How can a small protein cover a patch of oily side chains while also satisfying the charged groups around it? That is the problem posed by this mostly helical site on a DUF6378 domain-containing protein from an uncultured Caudovirales phage, where aliphatic and aromatic residues lie among lysines and arginines. All structures and mutation effects here are inferred by computation, not measured.

Target sequence: MHEQSQIRATTLLNETAEIVKDRGLVYGSPSVNHLRIAKLWSVYLERSIEPEQVAMCMALVKIARLIESPKHLDSYQDAAAYLAIAAEISAIDWDDFDNY

Starting binder sequence: SLWDLLKSGLSKEEKLRILVDEFNEEADEDGDDPLSWEQLEAALAFAPALEALDEADPSDLKDAFDALDAAQDAFDAAFNDDSDDDDDDS

Predicted complex (target, then binder):
């Protein structure tokens, strides 16, 4: 009987949840770090960058790597993790002075 | 506010210095770790790579992505310094 490894989407998503927890991108101060990075980028780029857009950009770079290395499972998981973090950040009520 | 800072007549360098000073004060008050110099440099290096991609015409997109990919590697190293390396290969 030959063994063949298969990737299931639900298994990948469950493993990604552990990766997010282990990397500390969600717990600790990952959302504050994304806010700080967004402010730095906003100054440099001279336009308003939202914190979730930082995580979205990181996900896009992982997807770009996948175009050259489509079998690299870690990059799929990293992109999924960053998108989940982006969604989490987008739900944070950072303050009422959000009137740009 | 960030909007007031962006609209000020200050140089880009002065605006960045004001932000870094604010981050350090907040971290000190909250007991959080401040951004290290390495983390700050890596985060700032990402912004020009992103700007170059935004301005690239289609024929330059490969080079722009390669630069952004390198900037992400620096970012990951600065923010995930304890990532799994193969040092543990017995």
């Amino acid at each position: 009987m030959h063994e063949q490894s298969q990737i299931r989407a639900t298994t990948l998503l469950n493993e990604t949840a552990e990766i997010v927890k282990d990397r500390g991108l969600v717990y600790g101060s990952p959302s504050v770090n994304h806010l700080r990075i967004a402010k730095l980028w906003s100054v440099y780029l001279e336009r308003s960058i939202e914190p979730e857009q930082v995580a979205m950009c990181m996900a896009l770079v992982k997807i770009a790597r996948l175009i050259e290395s489509p079998k690299h499972l870690d990059s799929y998981q990293d992109a999924a993790a960053y998108l989940a973090i982006a969604a989490e950040i987008s739900a944070i009520d950072w303050d009422d002075f959000d009137n740009y | 506010s960030l909007w007031d800072l962006l609209k000020s007549g200050l140089s880009k360098e002065e605006k960045l210095r004001i932000l870094v000073d604010e981050f350090n004060e907040e971290a000190d008050e909250d007991g959080d770790d401040p951004l290290s110099w390495e983390q700050l440099e890596a985060a700032l290096a990402f912004a020009p790579a992103l700007e170059a991609l935004d301005e690239a015409d289609p024929s330059d997109l490969k080079d722009a992505f390669d630069a952004l990919d390198a900037a992400q590697d620096a970012f990951d190293a600065a923010f995930n310094d304890d990532s799994d390396d193969d040092d543990d290969d017995s």

The starting minibinder has 90 residues and meets the target mainly through four helices. Each variant carries a mutation in the template, meaning the best binder so far, and is compared with that template.

Would you keep the D69S variant or drop it?

Prediction: Keep it; modelled binding improves. In binder helix 4, Asp69 forms a salt bridge with target Arg65. Ser69 instead hydrogen-bonds to that arginine and packs against it, while binder Phe65 and Gln72 also gain contact with it. The small, neutral side chain may let its neighbours gather around the arginine, which still has binder Asp73 as a charged partner. D69S joins the template.

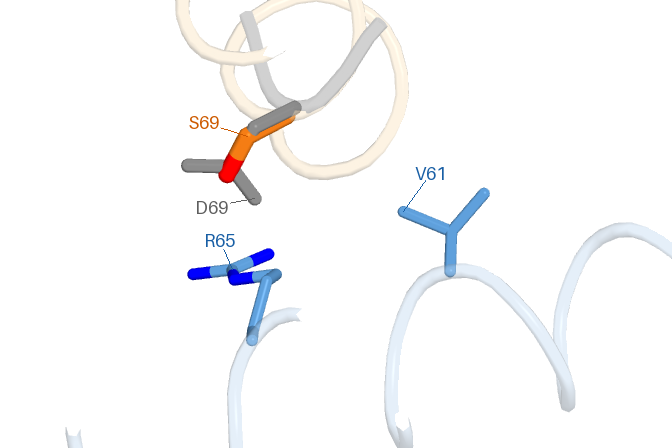
D69S beside target Val61 and Arg65, with the old side chain gray, the new one orange and target residues blue. The close-ups each come from a single predicted structure, whose polar contacts are dashed; the text follows the consensus of the predictions, so the two can differ.

Is L40V harmful or helpful?

Prediction: Very harmful, apparently. Binder Leu40, in helix 3, rests against the target's own Leu40. With valine, the complex cannot be modelled reliably, so there are no new contacts to read. Valine is shorter and less comfortable in a helix, and either property could be responsible. Leucine stays.

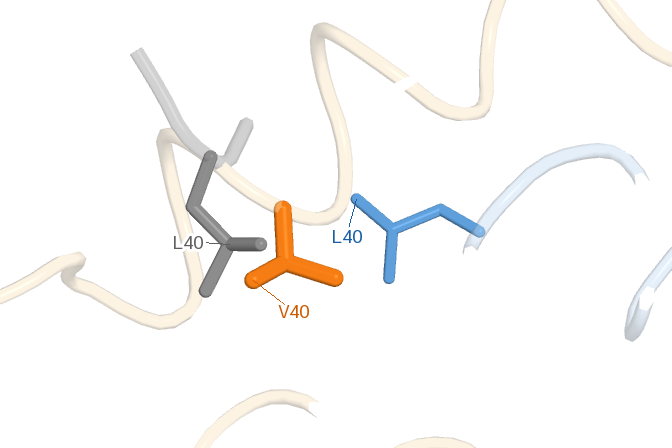
L40V in the binder, shown with target Leu40.

What is the expected effect of F79W on binding?

Prediction: Expected to diminish binding. Phe79, in binder helix 4, lies against target Asn33 and Ile37, and tryptophan touches the same residues. Elsewhere, binder Glu26 gains a salt bridge to target Arg36, but binder Ala43 leaves target Ile37, and both the packing of Ser69 and the hydrogen bond from Gln72 to target Arg65 disappear. The larger ring may nudge the binder out of position. The template is unchanged.

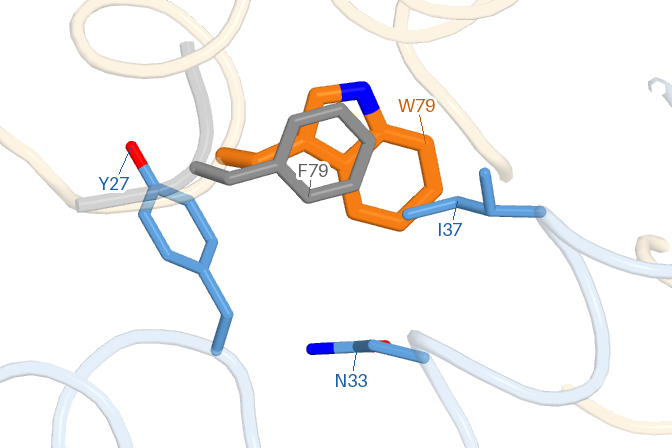
F79W with target Tyr27, Asn33 and Ile37.

Would you keep the F79I variant or drop it?

Prediction: Drop it; modelled binding suffers severely. Isoleucine replaces the ring that covers target Asn33 and Ile37, and no dependable binding arrangement emerges. Since both a larger aromatic and a branched aliphatic side chain do worse, this spot seems to depend on the size and flat shape of phenylalanine as well as its oiliness.

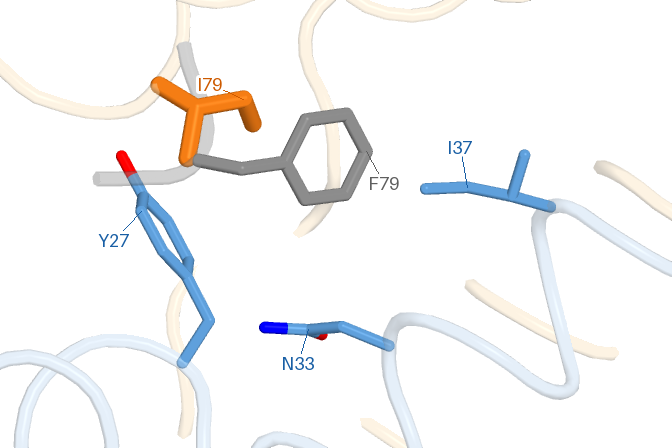
F79I with target Tyr27, Asn33 and Ile37.

Is E26D harmful or helpful?

Prediction: Neither, apparently. Glu26, in binder helix 2, only grazes target Arg36. Aspartate keeps the charge on a shorter side chain and makes no lasting contact with the target. So marginal an interaction probably contributes little, and the template retains glutamate.

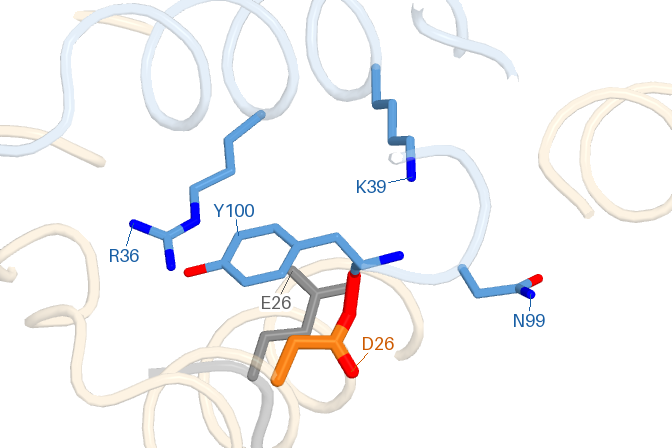
E26D with target Arg36, Lys39, Asn99 and Tyr100.

What is the expected effect of L5V on binding?

Prediction: Expected to have essentially no effect. Leu5, in binder helix 1, brushes target Val43. The shorter valine loses that touch, and neighbouring binder Leu6 no longer packs against target Ser42. These contacts at the edge of the interface appear dispensable, but the mutation offers no gain and is set aside.

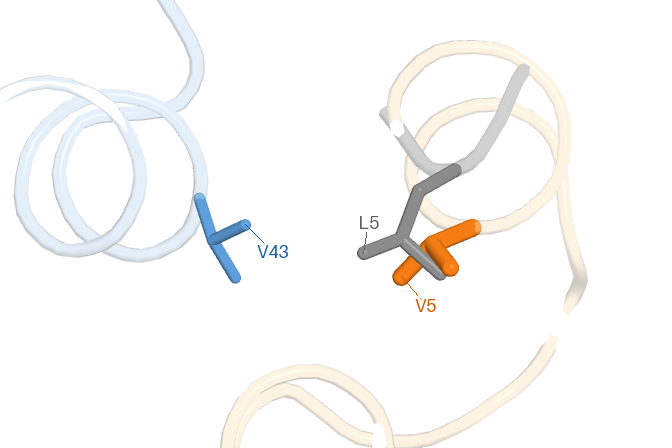
L5V with target Val43.

Would you keep the L19A variant or drop it?

Prediction: Drop it; modelled binding falls sharply. From binder helix 2, Leu19 spans target Lys39, Leu40 and Val43, whereas alanine reaches only Val43. The loss spreads: binder Lys15 parts from target Val43, and binder Leu16 and Leu40 both part from target Leu40. Leu19 probably supports a whole hydrophobic cluster that a methyl group is too small to hold together.

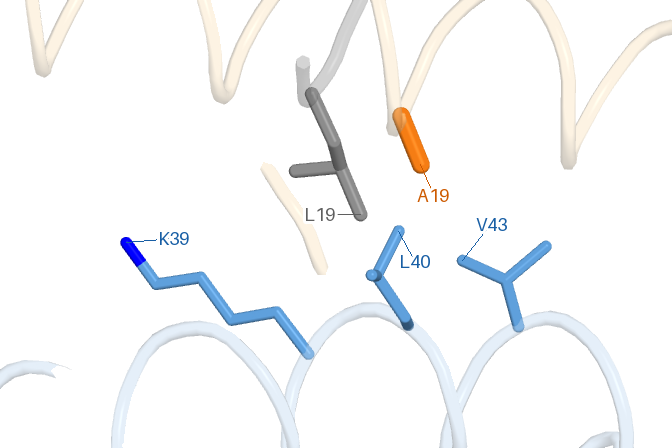
L19A with target Lys39, Leu40 and Val43.

Is A43F harmful or helpful?

Prediction: Strongly harmful, apparently. Ala43, in binder helix 3, nestles against target Ile37, and its backbone hydrogen-bonds to target Trp41. The phenylalanine variant has no trustworthy modelled placement on the target. Where the backbone approaches this closely, there is probably no room for a ring, however well its chemistry matches the surface. Alanine stays.

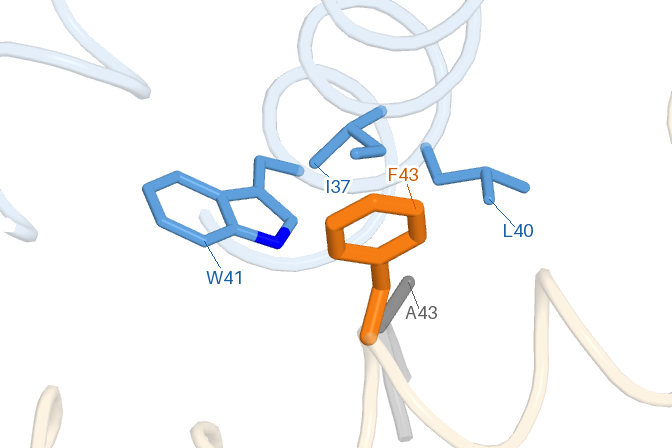
A43F laid onto the template's pose, with target Ile37, Leu40 and Trp41.

What is the expected effect of A47G on binding?

Prediction: Expected to diminish binding greatly. One helical turn further along the binder, Ala47 sits among target Trp41, Tyr44 and Leu45. With glycine, the position of the binder becomes uncertain. Removing the methyl group could both leave a hydrophobic gap and loosen the helix, and this variant cannot separate those effects. It is discarded.

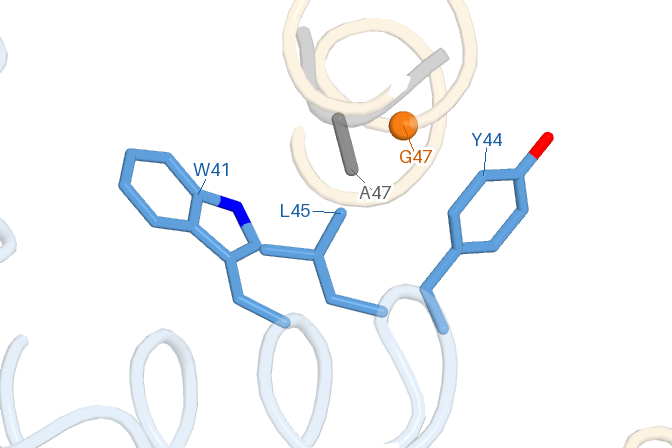
A47G with target Trp41, Tyr44 and Leu45.

Would you keep the Q72F variant or drop it?

Prediction: Drop it; modelled binding is far weaker. Gln72, in binder helix 4, packs against target Met58, Val61 and Lys62 and hydrogen-bonds to Arg65 and the backbone of Met58. Phenylalanine touches all of these and reaches target Tyr82, but its ring cannot supply the hydrogen bonds. Binder Leu35, Ala43 and Phe65 also lose contacts. Broader packing by the ring, even with small gains elsewhere, seems a poor exchange for a well-placed amide.

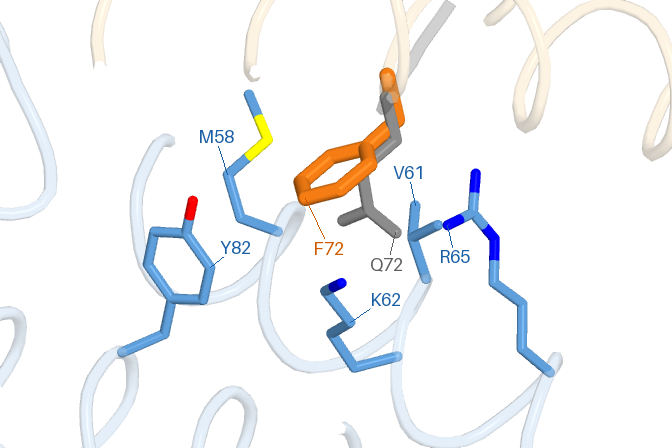
Q72F with target Met58, Val61, Lys62, Arg65 and Tyr82.

Is D82Q harmful or helpful?

Prediction: Neither, apparently. Asp82, in the loop following binder helix 4, forms a salt bridge with target Arg23. Neutral glutamine merely skims target Arg23 and Val26. An ion pair on a presumably mobile, water-exposed tail may be worth little. The template keeps aspartate.

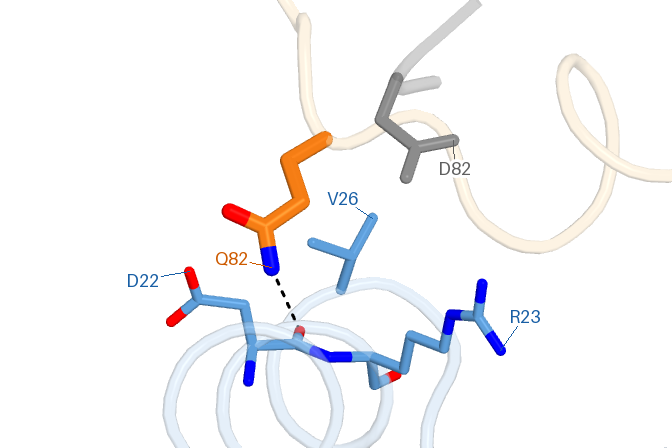
D82Q with target Asp22, Arg23 and Val26, the old binder laid onto the new pose.

What is the expected effect of D76S on binding?

Prediction: Expected to diminish binding substantially. Asp76, in binder helix 4, forms a salt bridge with target Lys62 and a hydrogen bond with target Tyr82, although it lies near the like charge of target Asp78. Serine keeps the hydrogen bond and removes that repulsion, but gives up the salt bridge. Binder Leu35, Ala43 and Ala47 lose packing too, while Glu26 pairs with target Arg36. The attraction to Lys62 seems to outweigh the nearby repulsion, and aspartate stays.

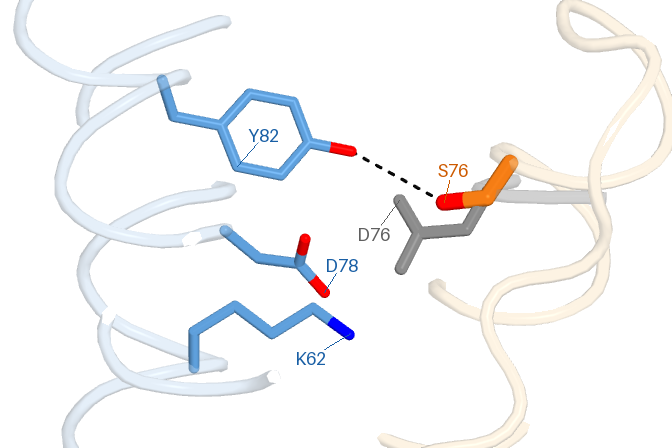
D76S with target Lys62, Asp78 and Tyr82.

Would you keep the P48A variant or drop it?

Prediction: Keep it; modelled binding improves greatly. Pro48, in binder helix 3, packs against target Tyr44, and so does alanine, so the contacts do not explain the gain. Proline lacks the backbone NH needed for regular helical hydrogen bonding, and replacing it may steady the stretch that presents binder Phe46 and Ala47. The template now carries D69S and P48A.

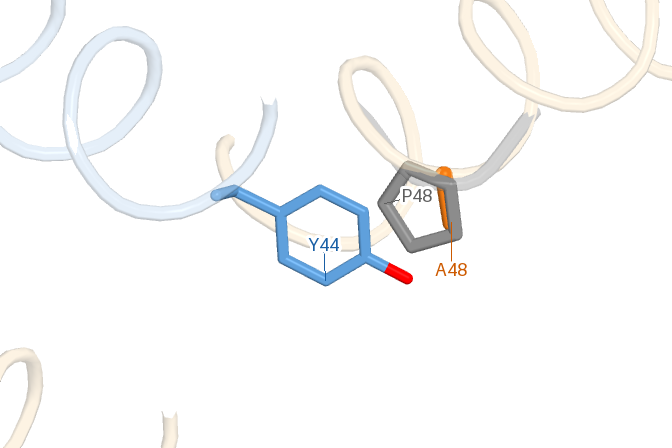
P48A with target Tyr44.

Is D30N harmful or helpful?

Prediction: Neither, apparently. Asp30, in binder helix 2, has no persistent partner on the target. Asparagine, similar in size but uncharged, makes only glancing contact with Asn99 and Tyr100 at the target's C-terminus. The charge here seems to matter little, and the mutation is not adopted.

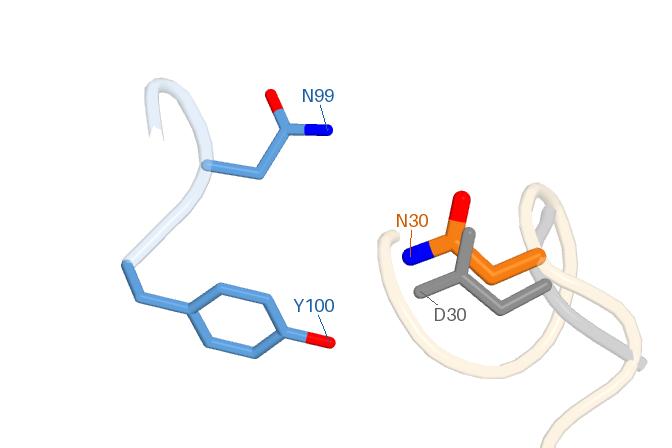
D30N with target Asn99 and Tyr100.

What is the expected effect of F46H on binding?

Prediction: Expected to diminish binding. Phe46, in binder helix 3, fits against target Trp41, Cys57, Met58 and Val61. Histidine holds on to Trp41 and Met58 but loses Cys57 and Val61. Binder Ala43, Ser69 and Gln72 each shed some packing, although Ser69 gains a backbone hydrogen bond to target Arg65. A smaller, more polar ring probably fills this nonpolar surface less well, so phenylalanine remains.

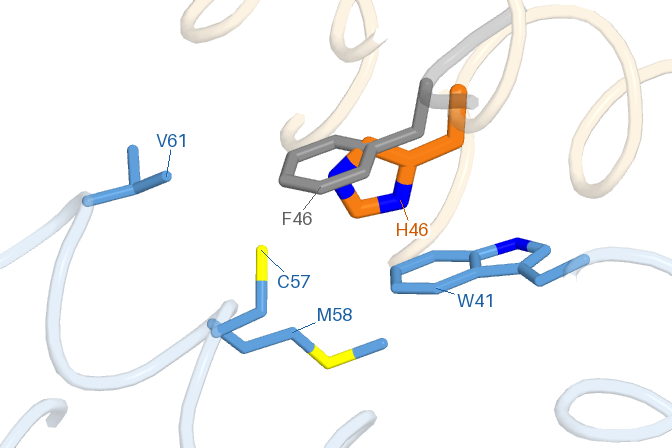
F46H with target Trp41, Cys57, Met58 and Val61.

With Ala48 now in the template, would you keep the E26D variant or drop it?

Prediction: Either way; modelled binding hardly shifts. In this background, neither glutamate nor aspartate at binder position 26 holds a stable contact with the target. Binder Leu50 loses its packing against target Cys57 at no evident cost. As before, the length of this acidic side chain appears unimportant, and the template stands.

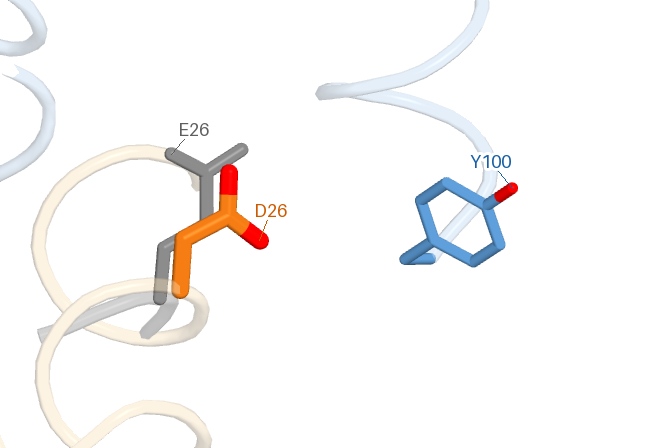
E26D with target Tyr100.

The best design overall combines D69S and P48A. It is predicted to bind far better than the starting binder, and its interface is modelled with confidence.

Final binder sequence: SLWDLLKSGLSKEEKLRILVDEFNEEADEDGDDPLSWEQLEAALAFAAALEALDEADPSDLKDAFDALSAAQDAFDAAFNDDSDDDDDDS

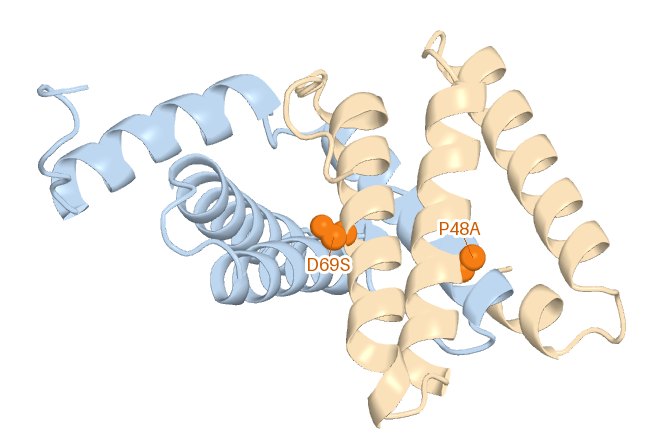
The whole final complex, with the target pale blue, the binder pale orange and the side chains that differ from the start as orange spheres.

What does this target want from a binder? The predictions favor a closely fitted hydrophobic core. That means leucines at binder positions 19 and 40 around target Leu40, Phe46 against target Trp41 and Met58, and Phe79 against target Ile37. They favor alanine where helix 3 runs close to the target, with no bulky ring at position 43, no glycine at 47, and alanine over proline at 48.

On the polar side, the predictions favor a hydrogen-bonding amide at binder position 72, an acid at 76 to meet target Lys62, and a small, neutral serine over aspartate at 69 beside target Arg65. Salt bridges therefore need judging individually. Peripheral binder positions 5, 26, 30 and 82 tolerate the mutations tried but gain nothing from them. The changes to avoid are shortening the core leucines, altering the size or polarity of the fitted rings, and trading the polar interactions at 72 and 76 for extra packing or a neutral side chain.